Designing a minibinder against an MmcQ/YjbR family protein

An aspartate sits on a loop of our target, holding a negative charge beside a largely hydrophobic, helical surface. The target is an MmcQ/YjbR family DNA-binding protein from Eubacteriales, and the binder is a helical miniprotein of 75 residues. Every structure and binding outcome here is computed, not measured in a laboratory.

Here is the target: MTREAVFAYAKEQFGTEPEHLWANDPGAAVLRHAGSRKWYALVMEVRRERLGLPGVGCVWVMDVKCDPALVGALRTHAGFLPAYHMNKDRWVSLLLDGAVGCAEGLQLLDMSYALAAPKLKKASRKANTDKQATEGTGNEKSNCDR

And here is the starting binder: MSDDEKEIIKELRKFAKKAKKGGSSVSAFRKALKKLNRYLRKQQKSGKEVSEELFSVIFELIALYAAKIKEEQQQ

Predicted structure:
């Protein structure tokens, strides 16, 4: 699974483009629902040491929304990590370095999009917003470049 | 692969077959995945990795689950 494949799929399947919300981390990107603006993915370049990974340098990571029942299962497989920055009970991180297959990554992206979607019928009163790091201070400091 | 892992794979495959026929709900998926999660927590403490076979079944369930979530959101 690669960063480019994520963005291409999101554009084609969901009609969404990446948004770069942090001036001091311009590579970090958010994918959000067009209407509700809820986040369904976050793509960041992160130092391997901050992820508990061996080796030096950085890796691209995607956070996706995940059912809490699946988070534990996914984290037992190579290429999956406890969510970086986002809520660890409802989000999971996956490496965008090829460790996770493209089909698997896209299936998770589909699930995240569905989980973040507003309900069409009898919309919840005020959508209990999945808490999103919409404030600029929610992200960790820049990784490889900063 | 342990006998316990073979058993959970068998159970999840049965569930997947029912789900493909439309016989499962979002709630039923969550219950099946909670059972899987309890199994994996025990294995994670021992440092064991998920077999390739179990991982394949998990992703089959993820695809079915995502479709069911979308379906129930539109009721």
């Amino acid at each position: 699974m690669t960063r480019e494949a994520v963005f291409a799929y999101a554009k084609e399947q969901f009609g969404t483009e990446p948004e770069h919300l942090w001036a001091n981390d311009p590579g970090a990107a958010v994918l959000r629902h067009a209407g509700s603006r809820k986040w369904y993915a976050l793509v960041m370049e992160v130092r391997r040491e901050r992820l508990g990974l061996p080796g030096v340098g950085c890796v691209w990571v995607m956070d996706v929304k995940c059912d809490p029942a699946l988070v534990g299962a996914l984290r037992t497989h190579a290429g999956f990590l406890p969510a970086y920055h986002m809520n660890k009970d409802r989000w999971v991180s996956l490496l965008l370095d090829g460790a996770v297959g493209c089909a698997e990554g896209l299936q998770l992206l589909d699930m995240s999009y569905a989980l973040a979607a507003p309900k069409l019928k009898k919309a919840s009163r005020k959508a209990n917003t999945d808490k999103q790091a919409t404030e600029g201070t929610g992200n960790e400091k820049s990784n490889c470049d900063r | 692969m342990s006998d316990d892992e073979k058993e959970i794979i068998k159970e999840l495959r049965k569930f997947a077959k029912k789900a493909k026929k439309g016989g499962s709900s979002v709630s039923a998926f969550r219950k099946a995945l909670k059972k899987l999660n309890r199994y994996l927590r025990k294995q994670q403490k021992s440092g064991k990795e998920v077999s390739e076979e179990l991982f394949s079944v998990i992703f089959e369930l993820i695809a079915l689950y995502a479709a069911k979530i979308k379906e129930e959101q539109q009721q």

That aspartate is the target's Asp67, and it meets binder Arg30, on helix 2, and Tyr65, on helix 3. Helix 3 also lays Phe55, Phe59, Ile62, Ala66 and Ile69 across the target. Each trial modifies the best design so far, which we call the parent sequence, and substitutions always refer to the binder.

We begin with Phe55→Trp, with which the binder is predicted to bind more avidly. Both rings rest against the target's Leu74 and His77. The larger indole may cover them more fully, though it finds no new partner. Trp55 enters the parent sequence.

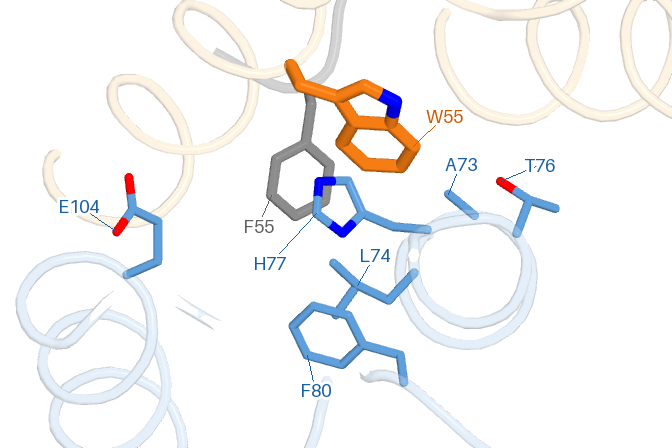
Phe55→Trp near target Leu74 and His77, with the old side chain gray, the new one orange and target residues blue. Throughout, dashed lines are the polar contacts of just the one model drawn; the text counts only contacts that most of the models share.

In trial 2, the Trp55→Thr variant is predicted to bind far worse than the parent sequence. Threonine gains a hydrogen bond to the target's His77 but no longer reaches Leu74. Apparently a small polar group cannot replace a broad ring here, so we keep tryptophan.

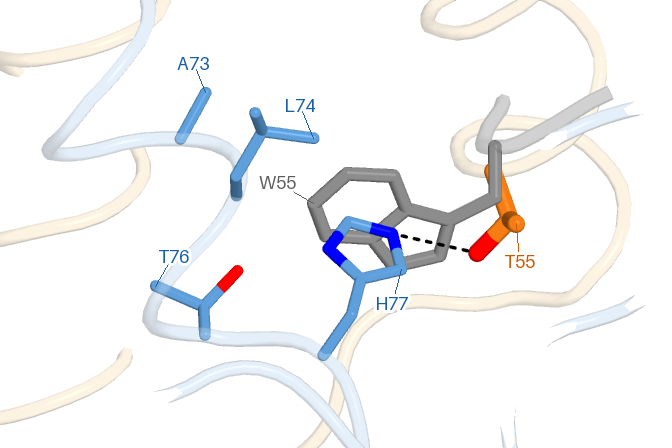
Trp55→Thr beside target Leu74 and His77.

Trial 3 is Phe59→Arg + Ile69→Met, and predicted binding deteriorates. Binder Phe59 lies among the target's Leu74, Phe80, Glu104 and Leu108, whereas arginine keeps only Glu104, forming a salt bridge. Methionine retains isoleucine's partners, target Ala114 and Leu115. Lost hydrophobic contact at 59 is the likelier cause, although the two changes come together. Neither is kept.

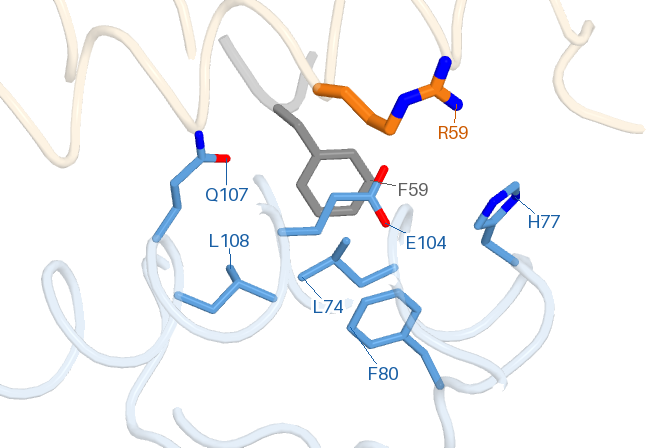
Phe59→Arg among target Leu74, Phe80, Glu104 and Leu108.

In trial 4, the computed effect of Arg30→Ala + Phe59→Leu + Glu72→Arg on binding is strongly negative. Alanine gives up the salt bridge to target Asp67, and leucine reaches only target Glu104. Binder position 72 makes no lasting contact either way. Leucine is hydrophobic but seems too small to stand in for the ring. We cannot divide the blame, and the parent sequence stays.

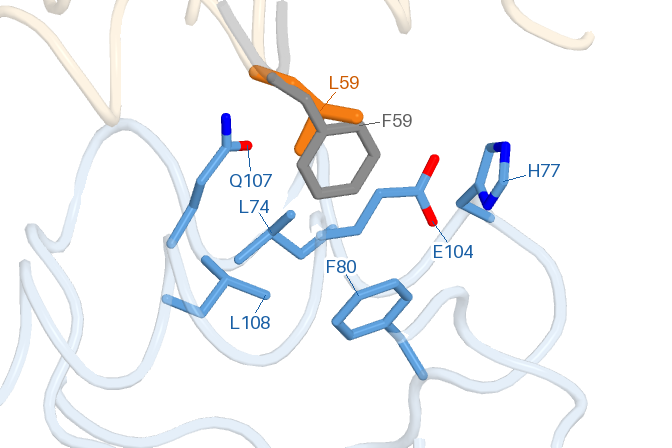
Phe59→Leu with target Leu74, Phe80, Glu104 and Leu108.

With Tyr65→Asp + Glu72→Tyr + Gln73→His, in trial 5, the binder is expected to bind less avidly. Binder Tyr65 hydrogen-bonds to the target's Asp67 and leans on its Met111. Aspartate loses both interactions and sets like charges side by side. That plausibly outweighs the new contacts of binder His73 with target Ala117, Lys119 and Leu120, while the tyrosine at 72 finds no steady partner. We discard the set.

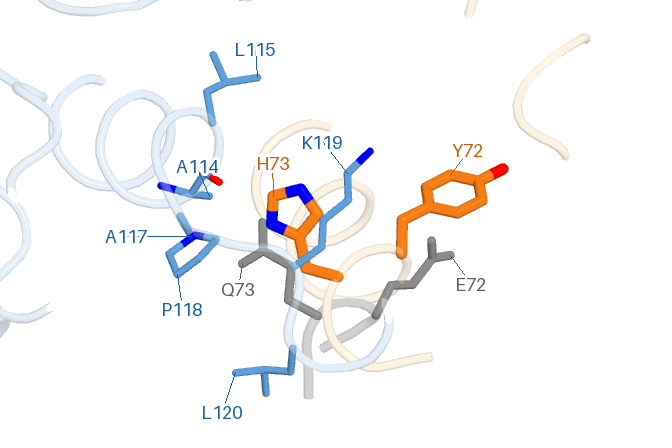
Gln73→His and Glu72→Tyr near target Ala114, Ala117, Lys119 and Leu120.

In trial 6, the Tyr65→Lys variant binds worse than the parent sequence in the prediction. Lysine forms a salt bridge with target Asp67 and still touches Met111, which sounds ideal. But a flexible, charged chain is costly to immobilize and strip of water, and tyrosine may offer a better combination of rigid surface and hydrogen bonding. Tyrosine stays.

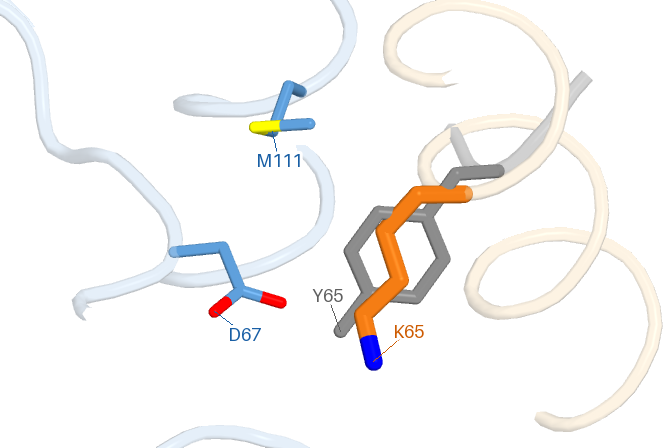
Tyr65→Lys beside target Asp67 and Met111.

Trial 7 is Ile69→Arg, and modelled binding weakens. Isoleucine sits against the target's Ala114 and Leu115, which arginine only grazes. Neither of those side chains can complement a charge, so this patch probably prefers a nonpolar partner. We retain isoleucine.

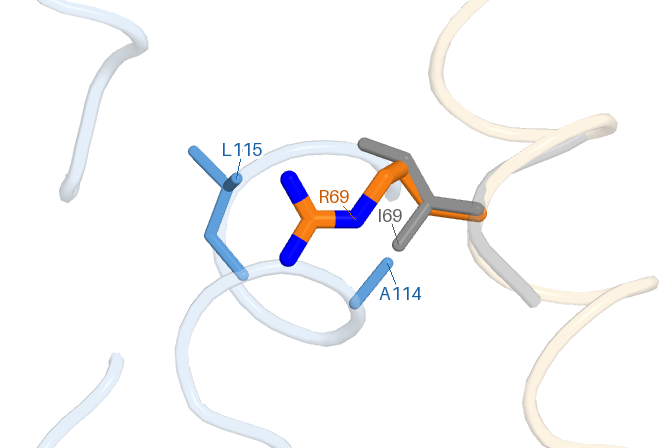
Ile69→Arg opposite target Ala114 and Leu115.

In trial 8, the predicted effect of Leu33→Ala + Glu71→Ala on binding is positive. On helix 2, Ala33 keeps leucine's contact with target Leu70 and adds target Ala69. Binder Arg30 also reaches that alanine, and binder Asn37 meets target Gly72, although Phe59 slips away from target Leu74. Perhaps the smaller side chain lets helix 2 settle closer. Position 71 has no steady contact but could contribute indirectly, and both substitutions are carried forward.

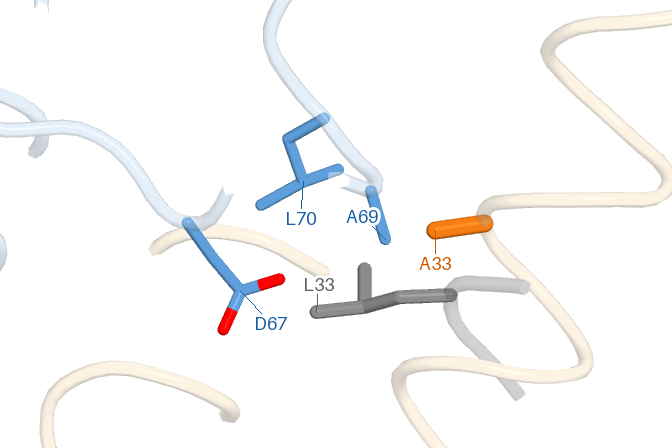
Leu33→Ala near target Asp67, Ala69 and Leu70.

With Tyr65→Phe + Ile69→Glu + Gln73→His, in trial 9, the binder is predicted to bind much less avidly. The target's Asp67 loses both its hydrogen bond from binder Tyr65 and its salt bridge with binder Arg30. Glutamate meanwhile places a charge against nonpolar target Ala114 and Leu115. Either change could be costly, and histidine's added contacts around target Ala117 again fail to rescue the design. Nothing is kept.

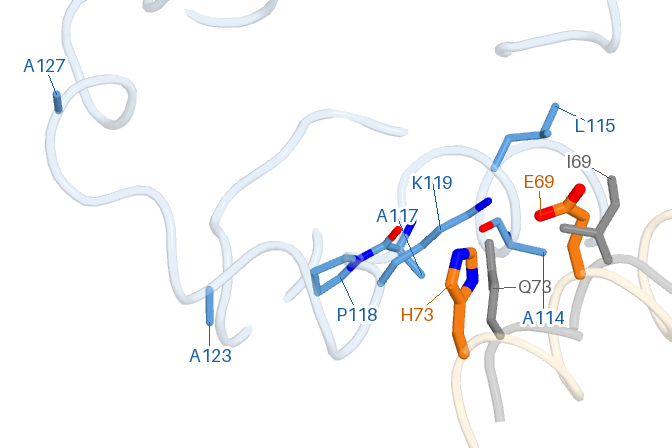
Gln73→His and Ile69→Glu with target Ala114, Leu115, Ala117 and Lys119.

In trial 10, the Asn37→Asp + Ile69→Tyr variant is computed to bind worse than the parent sequence. Aspartate preserves the hydrogen bond to the backbone of target Ala73, and tyrosine still meets target Ala114 and Leu115. However, binder Gln73 loses its hydrogen bond to the Ala114 backbone. The bulky ring may disturb that end of helix 3, though the new charge could also matter. We drop both.

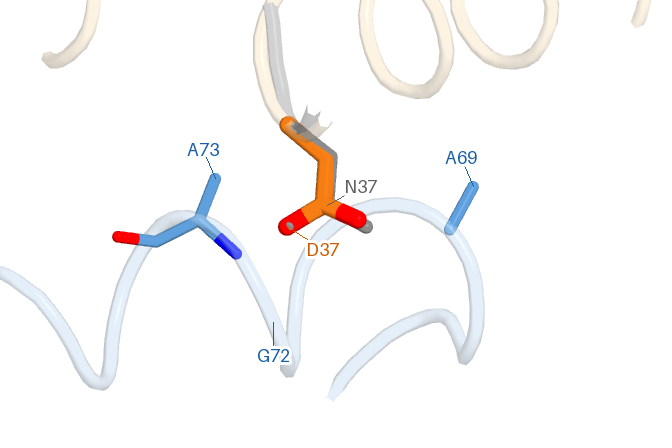
Asn37→Asp beside target Ala69, Gly72 and Ala73.

Trial 11 is Ala63→Gly, and predicted binding improves. This helix 3 alanine rests on the target's Gln107, while glycine merely brushes it. Glycine usually destabilizes a helix, and no new contact appears, so the contacts do not explain the gain. Gly63 joins the parent sequence.

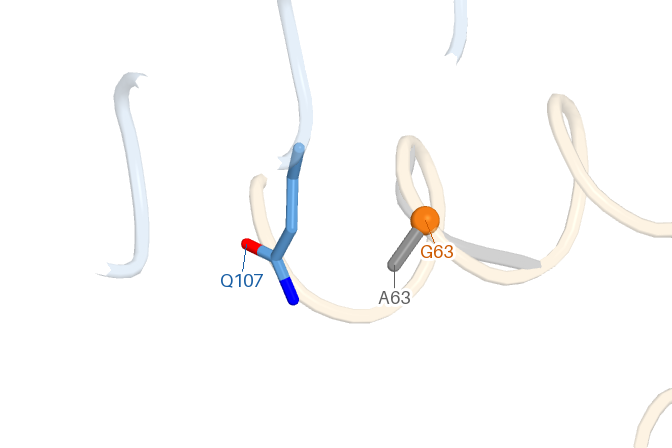
Ala63→Gly near target Gln107, with the old binder laid onto the new pose.

In trial 12, the modelled effect of Phe59→Ser + Tyr65→Phe on binding is strongly negative. Serine hydrogen-bonds to the target's Glu104 but abandons its His77, Phe80 and Leu108. Phenylalanine at 65 still touches target Asp67 and Met111, but lacks the hydroxyl for a hydrogen bond. Both losses probably count, and the parent sequence stands.

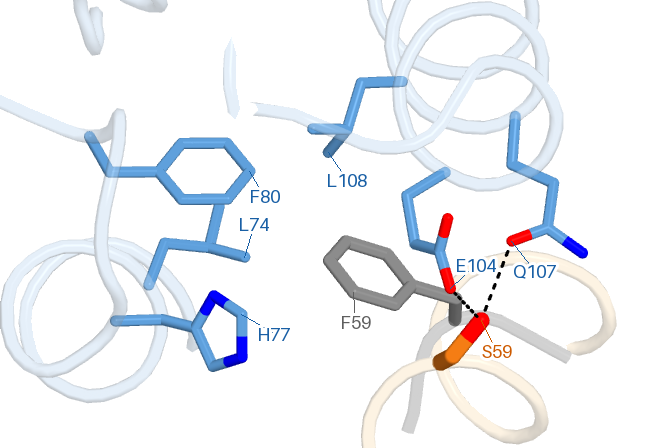
Phe59→Ser among target His77, Phe80, Glu104 and Leu108.

With Ser24→Ile + Leu40→Ile + Gln44→His, in trial 13, the binder is expected to bind more avidly. Position 24 lies in a loop without steady target contact. On helix 2, position 40 still touches target Ala73 and Thr76, and position 44 still touches Thr76. The gains appear elsewhere: binder Arg41, Phe59 and Ile62 reach target Gly72, Leu74 and Leu70, respectively, while binder Arg30 and Asn37 lose some contact. This suggests a subtle reseating that we cannot credit to any one substitution. All three go forward.

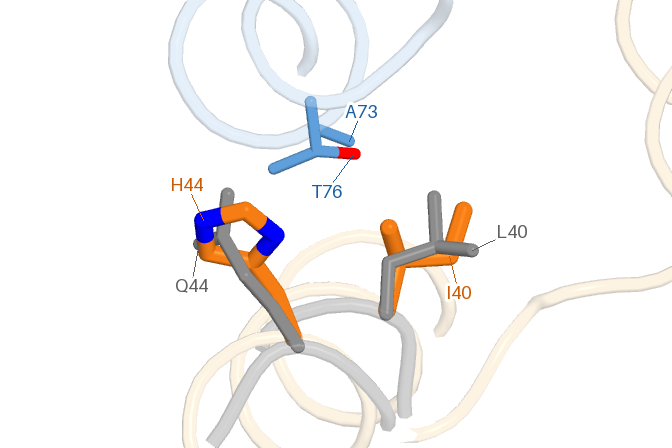
Leu40→Ile and Gln44→His opposite target Ala73 and Thr76.

In trial 14, the Ile40→Gln + Phe59→Ile variant is predicted to bind far worse than the parent sequence. Glutamine keeps target Ala73 and hydrogen-bonds to Thr76. Isoleucine at 59 retains only the target's Glu104, losing Leu74, His77, Phe80 and Leu108. As with leucine, an aliphatic side chain seems unable to span what the ring covers. Neither substitution is adopted.

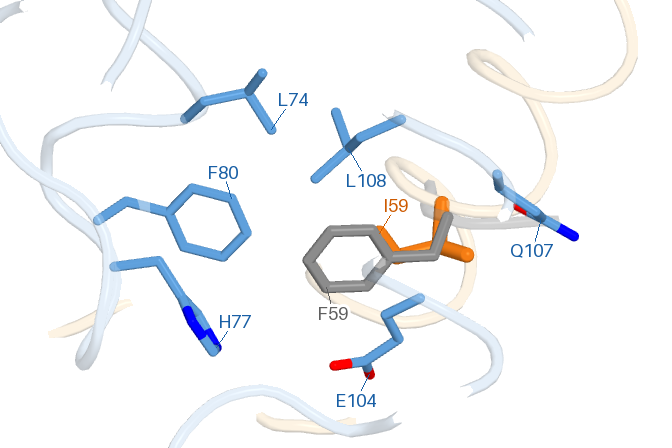
Phe59→Ile with target Leu74, His77, Phe80, Glu104 and Leu108.

Trial 15 is Gln74→Ala, and computed binding remains about the same. Neither side chain, near the tip of helix 3, holds a contact with the target, which fits that indifference. The parent sequence is unchanged.

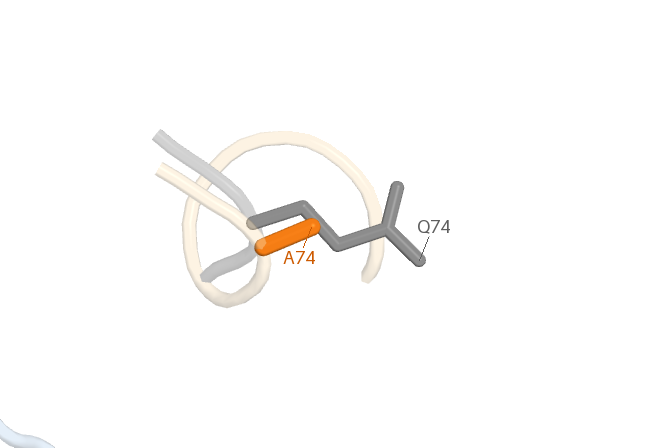
Gln74→Ala, with no target residue close enough to be drawn.

In trial 16, the predicted effect of Lys48→Asn + Ile69→Met + Gln74→Ala on binding is roughly neutral. Loop position 48 and position 74 make no steady contacts, and methionine covers target Ala114 and Leu115 as isoleucine does. Its apparent tolerance here supports our suspicion that arginine at 59 is the problem in trial 3. We keep the parent sequence.

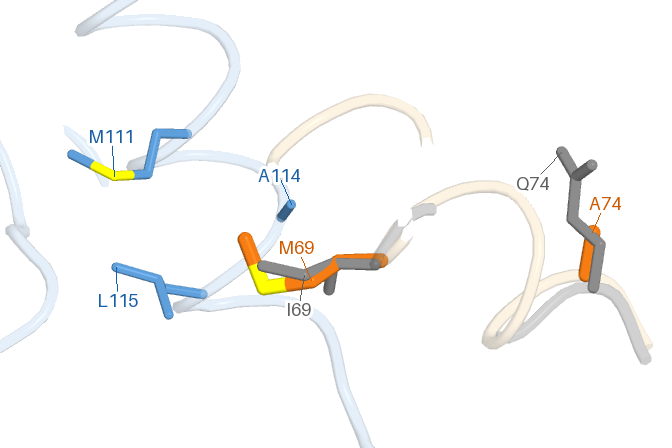
Ile69→Met and Gln74→Ala, with target Met111, Ala114 and Leu115.

The best design, then, comes from trial 13 and carries Ser24→Ile + Leu33→Ala + Leu40→Ile + Gln44→His + Phe55→Trp + Ala63→Gly + Glu71→Ala. It is predicted to bind far better than the starting binder, and its interface is modelled with confidence.

Here is its sequence: MSDDEKEIIKELRKFAKKAKKGGISVSAFRKAAKKLNRYIRKQHKSGKEVSEELWSVIFELIGLYAAKIKAEQQQ

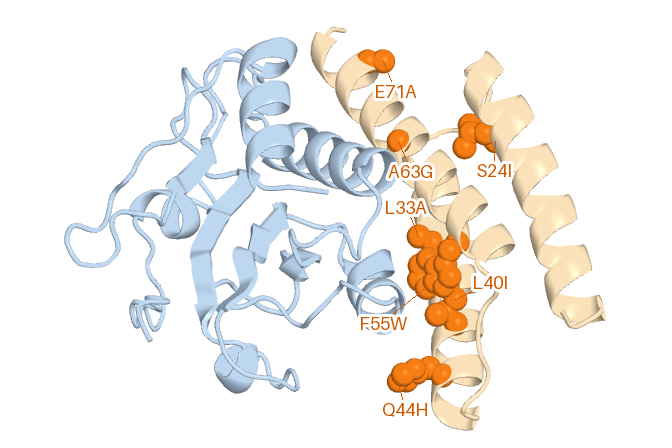
The final complex, with the target pale blue, the binder pale orange and side chains that differ from the start as orange spheres.

So what does this target want? Along binder helix 3, the predictions favor tryptophan at 55, over target Leu74 and His77, and phenylalanine at 59, reaching target Phe80 and Leu108. Every replacement at 59 sheds hydrophobic contacts, although none is tried alone. At 65 they favor tyrosine, which joins binder Arg30 in engaging target Asp67, and at 69 a moderately sized nonpolar side chain, isoleucine or methionine. Binder Ile62 and Ala66 complete this face but are never varied.

Around that core, the predictions favor glycine at 63 and, as parts of combined changes, alanine at 33, isoleucine at 40 and histidine at 44. They argue against a small polar residue at 55, losing the ring at 59, and charges at 65 or 69. Above all, they discourage trading a well-seated aromatic ring for a salt bridge or a hydrogen bond.